The target is the YbjN domain-containing protein from an Acidimicrobiaceae bacterium, perhaps only one domain of it, with the sequence: MFHHETHVLPAPQEDHARFHEHLMRRNRDLVGAAFCIGEEDAVLLVGAVPATTVDDAELDRILGTVWTAIERCFRPALRIGFASRFMG
The binder is a 92-residue minibinder, and its starting sequence is the first working design: RRPYRLRLRRFPGASLASRRRDARSGDRYLDRITPEQTLAGRFPIRARVSSPGGPPRVLYVVLPLADSDVPPGPDEEEITLEEFAAEIRALR

Predicted complex (target, then binder):
């Protein structure tokens, strides 16, 4: 099995419920990957496929999914869970 | 579609397989990508290949969110998608 874990954000500093709700709602838009809570409450984007299926095209699909998810979800989540850090 | 800019994390004097032989040491070294890196728009990816008869094997790459003109650090190597796929297949 090929597992991939992308570290997207540290644990939120504030507005925890709204932060996690945002990420969970975004999970509906994902295929083959999901946001989840990892060690130290960091936000991970995780997925897994059979290792035998991983060729150049499958890896491109995986990285495209990850890159797109981050591009769409990272900044809105940052504005929710880290608002004081970037506005203060 | 944008080409992905991937930076493979390598450790001096060690192959990727040596990180699996000392999982605690490898975890401390590879997983010391601090959460603050993601706030700066650098997203580490832990690629893990597991097989039924052997220990899991891991490698790390970094995916920058925004285009970065900063060159890779001394323990980083920029790689193509094809090279990353070859590294993954070498772990099987």
């Amino acid at each position: 099995m090929f597992h991939h874990e992308t570290h997207v954000l540290p644990a939120p500093q504030e507005d925890h419920a709204r932060f996690h709700e945002h990420l969970m709602r975004r999970n509906r838009d994902l295929v083959g990957a999901a946001f989840c809570i990892g060690e130290e409450d960091a936000v991970l984007l995780v997925g897994a496929v059979p290792a035998t299926t991983v060729d150049d095209a499958e890896l491109d699909r995986i990285l495209g999914t990850v890159w797109t998810a981050i591009e769409r979800c990272f900044r809105p989540a940052l504005r929710i869970g880290f608002a004081s850090r970037f506005m203060g | 579609r944008r080409p992905y800019r991937l930076r493979l994390r390598r450790f001096p004097g060690a192959s990727l397989a040596s990180r699996r032989r000392d999982a605690r040491s490898g975890d401390r070294y590879l997983d010391r990508i601090t959460p603050e890196q993601t706030l700066a728009g650098r997203f580490p990816i832990r690629a893990r290949v597991s097989s039924p008869g052997g220990p899991p094997r891991v490698l790390y790459v970094v995916l920058p969110l925004a285009d970065s003109d900063v060159p890779p650090g001394p323990d980083e190597e920029e790689i193509t998608l094809e090279e990353f796929a070859a590294e993954i297949r070498a772990l099987r």
Everything here, structures and outcomes alike, is computed from a model's own judgment of the interface, and nothing has been measured.

The first mutant carries two replacements in the binder: P to R at position 35, in helix 1, and R to N at position 48, in strand 2. What happens to predicted binding?

Result: It is essentially unchanged, and the working design stays as it is. P35 packs on target P10, while R35 forms a salt bridge with target E40. Nearby, the binder's E36 loses its salt bridge with target R85, so one charge pair may simply replace another. N48 keeps the backbone H-bond to H3.

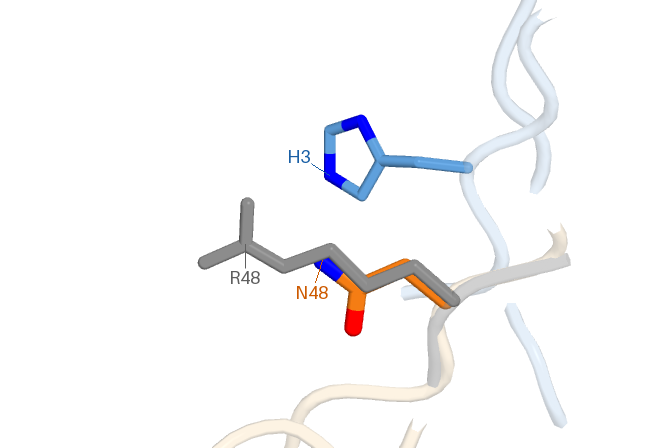
R to N at binder position 48, with target H3; the old side chain is gray, the new one orange and the target blue. Dashes in these pictures mark polar contacts in a single prediction; some don't hold up in repeat predictions, and the text doesn't count them.

The next mutant combines P to E at position 35, I to A at position 45 in strand 2, and L to I at position 81 in helix 2. Is this a better binder?

Result: Predicted binding is reduced, so none of the three is kept. The contacts don't show why. E35 still packs on target P10, A45 still packs on T6, and I81 keeps L59 and D60 while adding the target's L63. The binder's R92 even gains an H-bond to the backbone of V54.

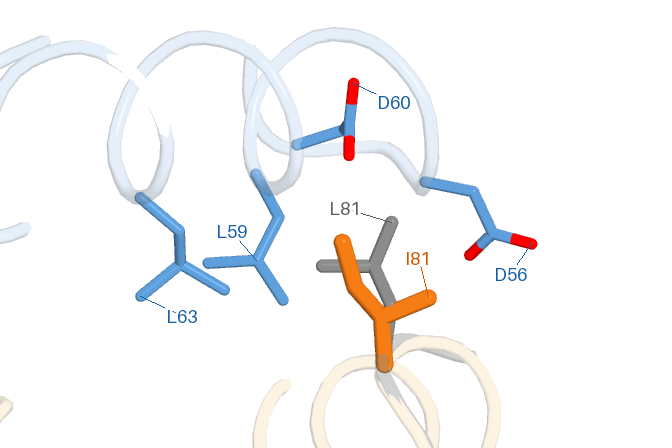
L to I at binder position 81, with target D56, L59, D60 and L63.

Now take R to A at position 1, in a loop, with E to K at position 82 and F to D at position 84, both in helix 2. How does the mutant fare?

Result: Predicted binding is greatly reduced, and the working design stands. The model can no longer place these three residues with confidence. Before, F84 packs on target L59 and L63, E82 sits near the like-charged D56, and R1 only grazes G64 and W67. A charged D84 probably suits that greasy patch badly, though the replacements are not separated.

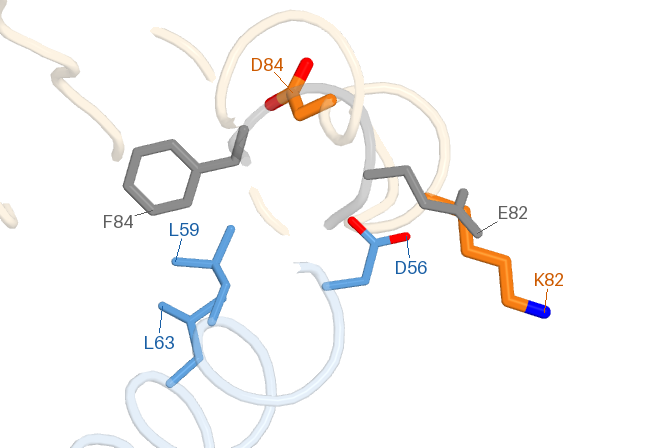
F to D at position 84 and E to K at position 82 of the binder, with target D56, L59 and L63.

Three replacements come together: S to D at position 50, in a loop, then P to E at position 64 and L to P at position 65, both in strand 3. Do they help or hurt?

Result: Predicted binding is greatly improved, and all three are carried forward. D50 keeps the backbone H-bond to target M1 and adds an H-bond to H3, a polar partner that an acid may suit. P65 packs on W67, where L65 makes only slight contact with I70 and E71. E64 just brushes W67. Which replacement matters most is unknown.

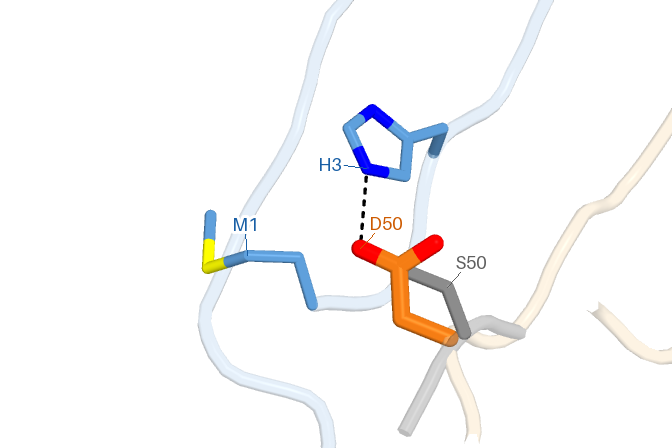
S to D at binder position 50, with target M1 and H3.

On this new working design, a mutant has I to V at position 45, R to M at position 48 and R to A at position 92, in the loop at the end of the chain. What is the effect?

Result: Predicted binding is about the same, and nothing is adopted. A92 gives up R92's H-bonds to the backbone of target A51 and T52. M48 keeps the backbone H-bond to H3 and packs on both H3 and E5, while V45 still packs on T6. Added packing may offset the lost H-bonds.

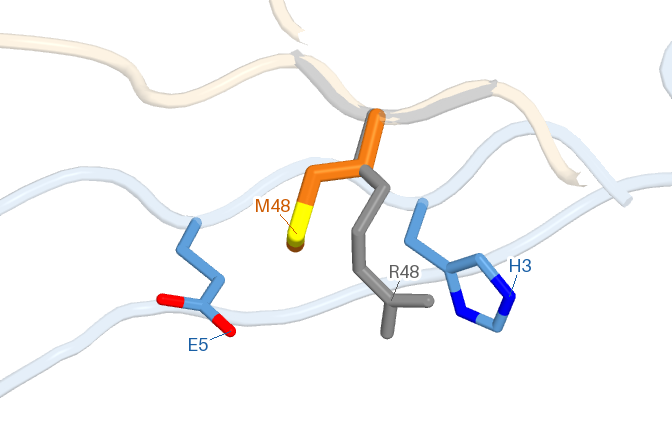
R to M at binder position 48, with target H3 and E5.

Consider T to S at position 38, in helix 1, together with D to T at position 50. Where does predicted binding go?

Result: Nowhere much: it is unchanged, and T38 and D50 remain. S38 still packs on target F74 and gains an H-bond to the backbone of V8. T50 keeps the backbone H-bond to M1 but loses the one to H3. One H-bond gained for one lost may explain the balance.

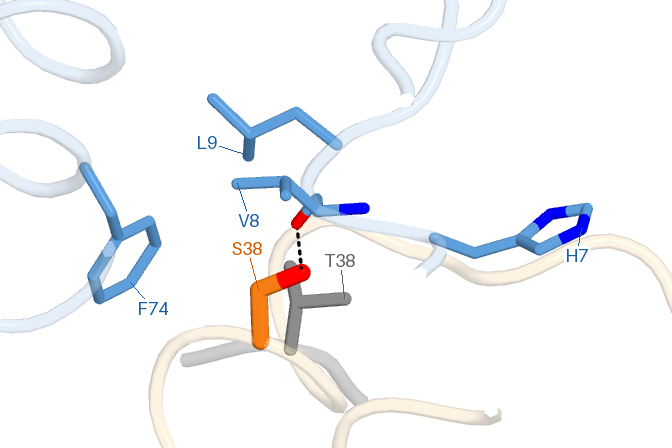
T to S at binder position 38, with target H7, V8, L9 and F74.

Another mutant has P to K at position 3, in a loop, and L to M at position 39, in helix 1. Better, worse or neither?

Result: Neither; predicted binding is unchanged and the working design holds. K3 packs on target W67 just as P3 does. M39 keeps F86 and also reaches F74 and L78. Methionine is greasy, like leucine, which likely lets it sit among these residues without cost.

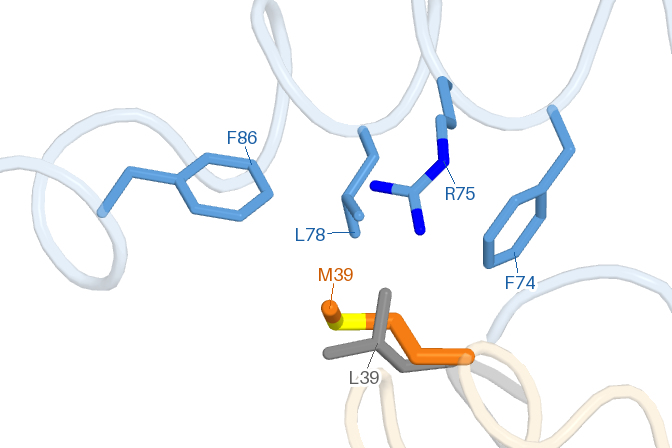
L to M at binder position 39, with target F74, R75, L78 and F86.

Suppose position 3 changes from P to I, and position 84 from F to I. What does the model expect?

Result: It expects reduced binding, and neither replacement is kept. I3 still packs on target W67. I84 holds on to L59 but loses L63, probably because it is smaller than phenylalanine and lacks its ring. A new H-bond from the binder's Y4 to D60 does not make up the difference.

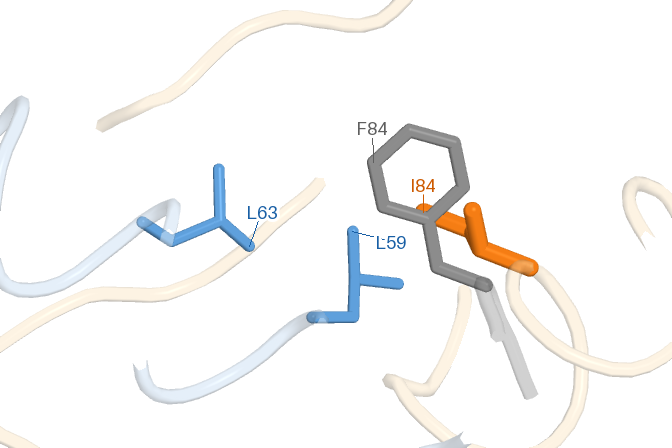
F to I at binder position 84, with target L59 and L63.

The next pair lies in strand 2: I to V at position 45 and R to Y at position 48. How do they do?

Result: Predicted binding is unchanged, and the pair is left out. V45 packs on target T6, as I45 does. Y48 keeps the backbone H-bond to H3, still packs there, and adds an H-bond to E5. Tyrosine is both aromatic and polar, which may be why it replaces arginine so easily.

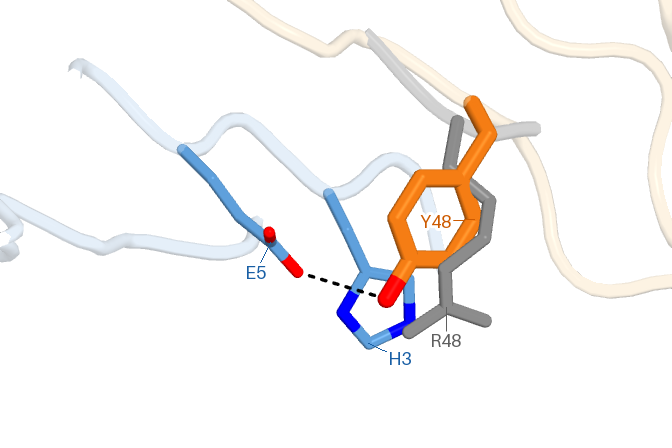
R to Y at binder position 48, with target H3 and E5.

Here are A to E at position 47 in strand 2, L to Q at position 63 in strand 3, and R to W at position 89 in helix 2. What does the mutant gain or lose?

Result: Predicted binding is reduced, and the working design is kept. E47 still packs on target F2, and Q63 still packs on W67, with an added H-bond to the backbone of the target's L63. W89 packs on T52 and V54 but gives up R89's salt bridge with D56. Losing that charge pair is a likely cost, though not an isolated one.

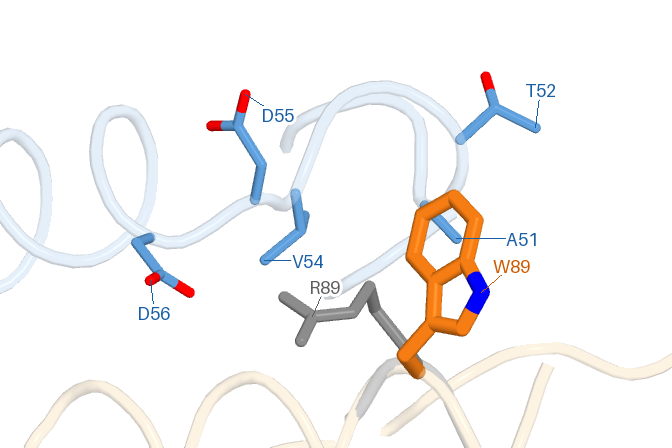
R to W at binder position 89, with target A51, T52, V54, D55 and D56.

This mutant joins R to Y at position 2, in a loop, E to D at position 36, in helix 1, and L to V at position 63. Which way does it go?

Result: Predicted binding is reduced, and the three are dropped. Y2 packs on target W67 but loses the salt bridge with D60. D36 no longer forms the one with R85. V63 only skims W67, where L63 packs, perhaps because it is smaller. Any of these losses could contribute.

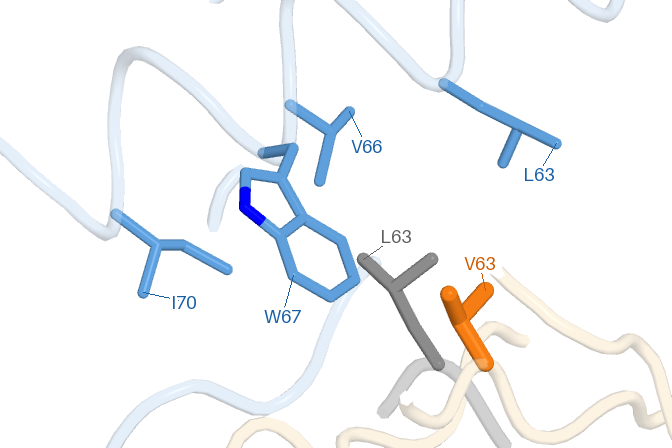
L to V at binder position 63, with target L63, V66, W67 and I70.

Position 63 changes again, this time from L to K, alongside D to E at position 31, in a loop. What follows?

Result: Predicted binding is reduced once more, and L63 and D31 stay. K63 leaves target W67 and packs on the target's L63 instead. The binder's P3 and Y4 also lose W67, and R2 loses its salt bridge with D60. A charged side chain is probably a poor match for this greasy surface. E31, like D31, makes only marginal contact.

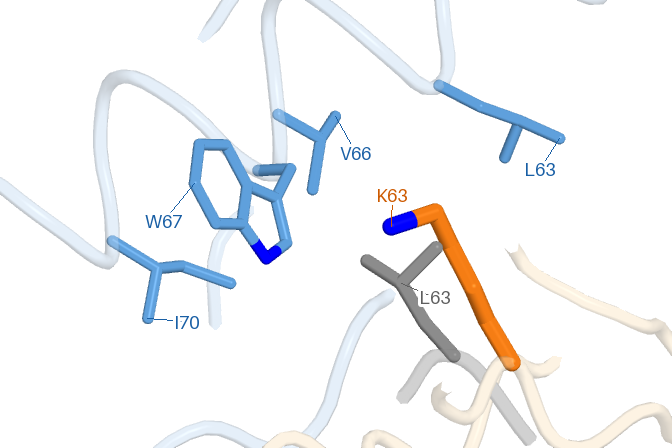
L to K at binder position 63, with target L63, V66, W67 and I70.

What if R becomes L at position 2, R becomes G at position 46 in strand 2, and A becomes K at position 47?

Result: Predicted binding is greatly reduced, and nothing is carried forward. L2 has no charge with which to hold target D60. G46 keeps its backbone H-bond to E5, and K47 still packs on F2. Farther off, D50 loses its H-bonds to M1 and H3, and R89 its salt bridge with D56. Lost charge pairing fits the drop, but the shares are unknown.

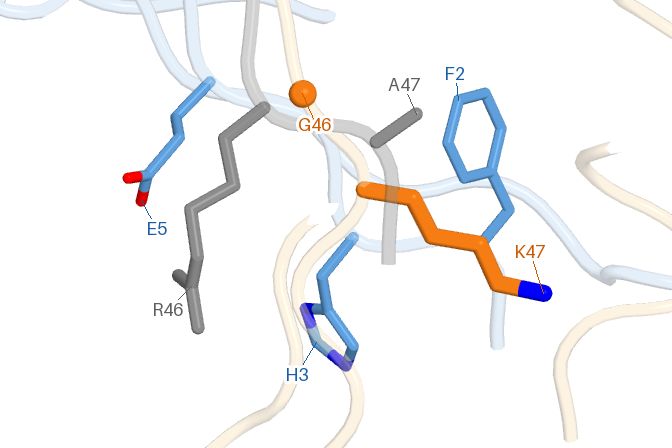
R to G at position 46 and A to K at position 47 of the binder, with target F2, H3 and E5.

Next come R to K at position 24, in a loop, and E to V at position 64, in strand 3. Does the model notice?

Result: It does: predicted binding is improved, and both join the working design. Neither R24 nor K24 has a steady contact with the target. V64 touches target W67 only lightly, as E64 does, while the binder's F43 now packs on W67. A greasy valine may suit the space beside a tryptophan better than an acid.

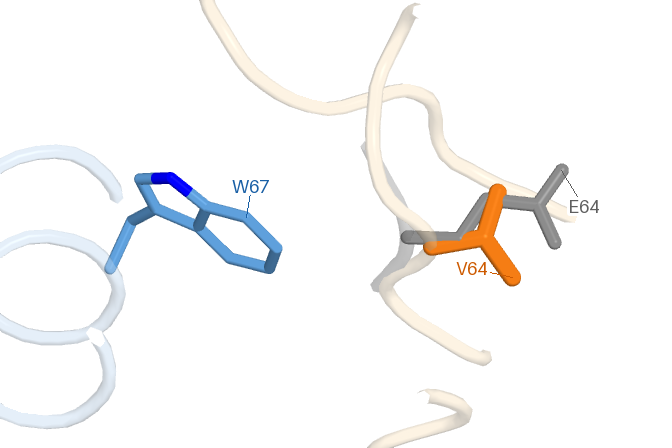
E to V at binder position 64, with target W67.

With those two in place, try I to L at position 45 and A to V at position 47. What is the outcome?

Result: Predicted binding is unchanged, and I45 and A47 remain. L45 packs on target T6 and V47 on F2, just as before. Around them, P35 gains F82, R85 and F86, while T38 loses H7 and V8. Swapping one greasy side chain for another probably keeps the local chemistry intact.

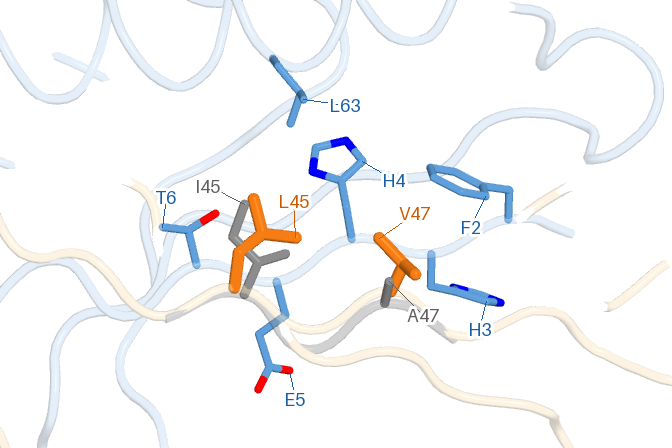
I to L at position 45 and A to V at position 47 of the binder, with target F2, H3, H4, E5, T6 and L63.

Now P to E at position 35 and I to A at position 45 return, joined by R to W at position 48. Does the working design change?

Result: It does not; predicted binding is unchanged. E35 forms a salt bridge with target R85 and an H-bond to Q13, and A45 still packs on T6. W48 loses the side chain's H-bond to H3 but packs on H3 and E5. T38 lets go of V8. The new charge pair may offset such losses.

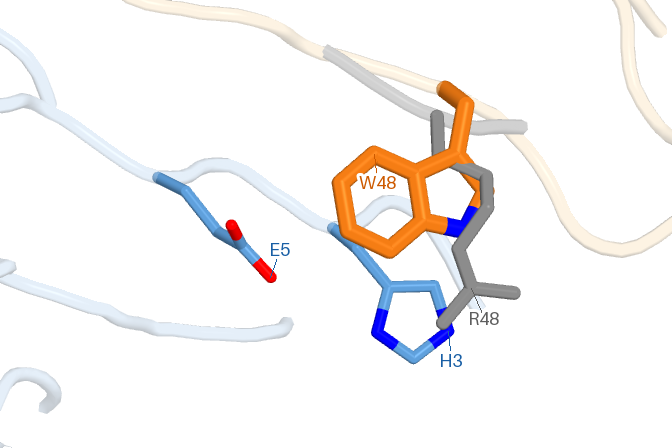
R to W at binder position 48, with target H3 and E5.

A further mutant has R to K at position 2, F to Y at position 84 and R to E at position 89. What should we expect?

Result: Predicted binding is reduced, and the working design stands. K2 keeps the salt bridge with target D60, and Y84 still packs on L59 and L63. E89 is the visible break: R89's salt bridge with D56 is gone, and no steady contact replaces it. An acid facing an acid is a likely cause, though Y84 is not cleared.

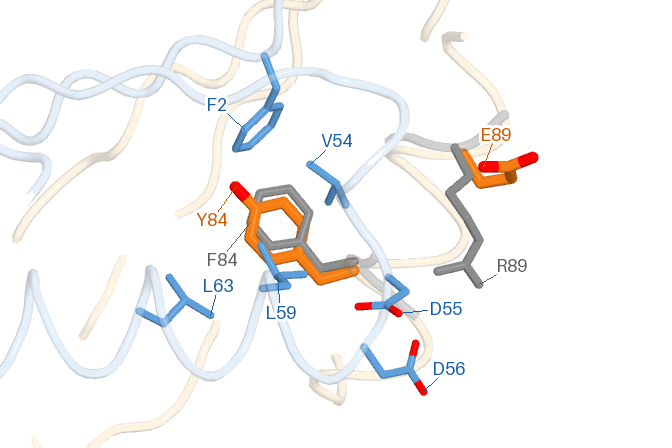
F to Y at position 84 and R to E at position 89 of the binder, with target F2, V54, D55, D56, L59 and L63.

Take I to V at position 33, in a loop, with I to V at position 45. Is the smaller side chain a help at either place?

Result: Predicted binding is improved, and both replacements are carried forward. V33 packs on target H7, where I33 has no steady contact, and V45 keeps T6. Y29 gains an H-bond to E5, while T38 loses H7 and V8. Since V45 changes little in two earlier mutants, V33 may matter more, but the two are never tested apart.

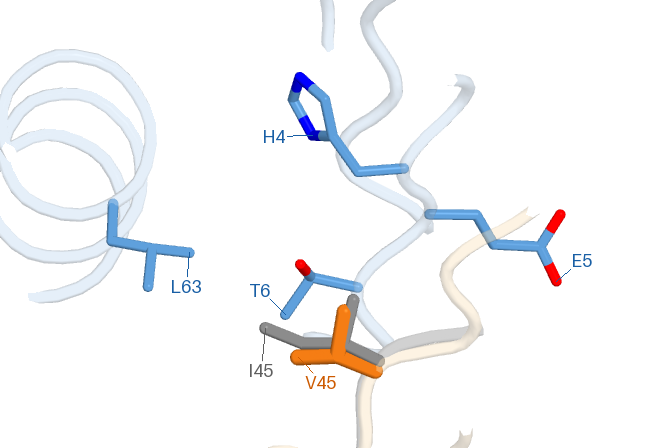
I to V at binder position 45, with target H4, E5, T6 and L63.

The overall best is this working design, whose predicted binding is greatly improved over the start: RRPYRLRLRRFPGASLASRRRDAKSGDRYLDRVTPEQTLAGRFPVRARVDSPGGPPRVLYVVLVPADSDVPPGPDEEEITLEEFAAEIRALR

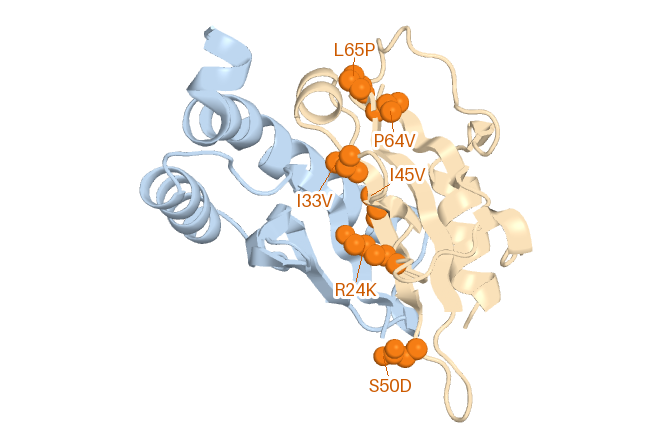
The whole final complex, with the target pale blue, the binder pale orange and the side chains that differ from the start as orange spheres.

What does this target want from a binder? The predictions favor greasy side chains over its own greasy patch. F84 covers target L59 and L63, and every replacement there, D, I or Y, comes with reduced predicted binding. L63 packs on W67, and Q, V and K all accompany losses. Both positions always change in company, so the evidence is consistent rather than clean. P65 and V64 beside W67 arrive with gains, also in company.

The predictions also favor positive charge opposite the target's acids: R89 facing D56 and R2 facing D60. Avoid an acid at 89, and avoid giving up the charge at 2. K2 keeps its salt bridge, but its own effect is unknown.

Along strand 2, backbone H-bonds to H3, E5 and H7 do much of the holding, so some side chains are free to vary. Position 48 accepts N, M, Y or W with little change. Position 45 accepts V or L, while A gives mixed results. Position 47, against F2, takes A or V, but E and K appear only in weaker mutants. D50 arrives with a large gain, yet T there costs little. At helix 1, S38 and M39 are tolerated too, so effort is better spent on the greasy patch and the charge pairs.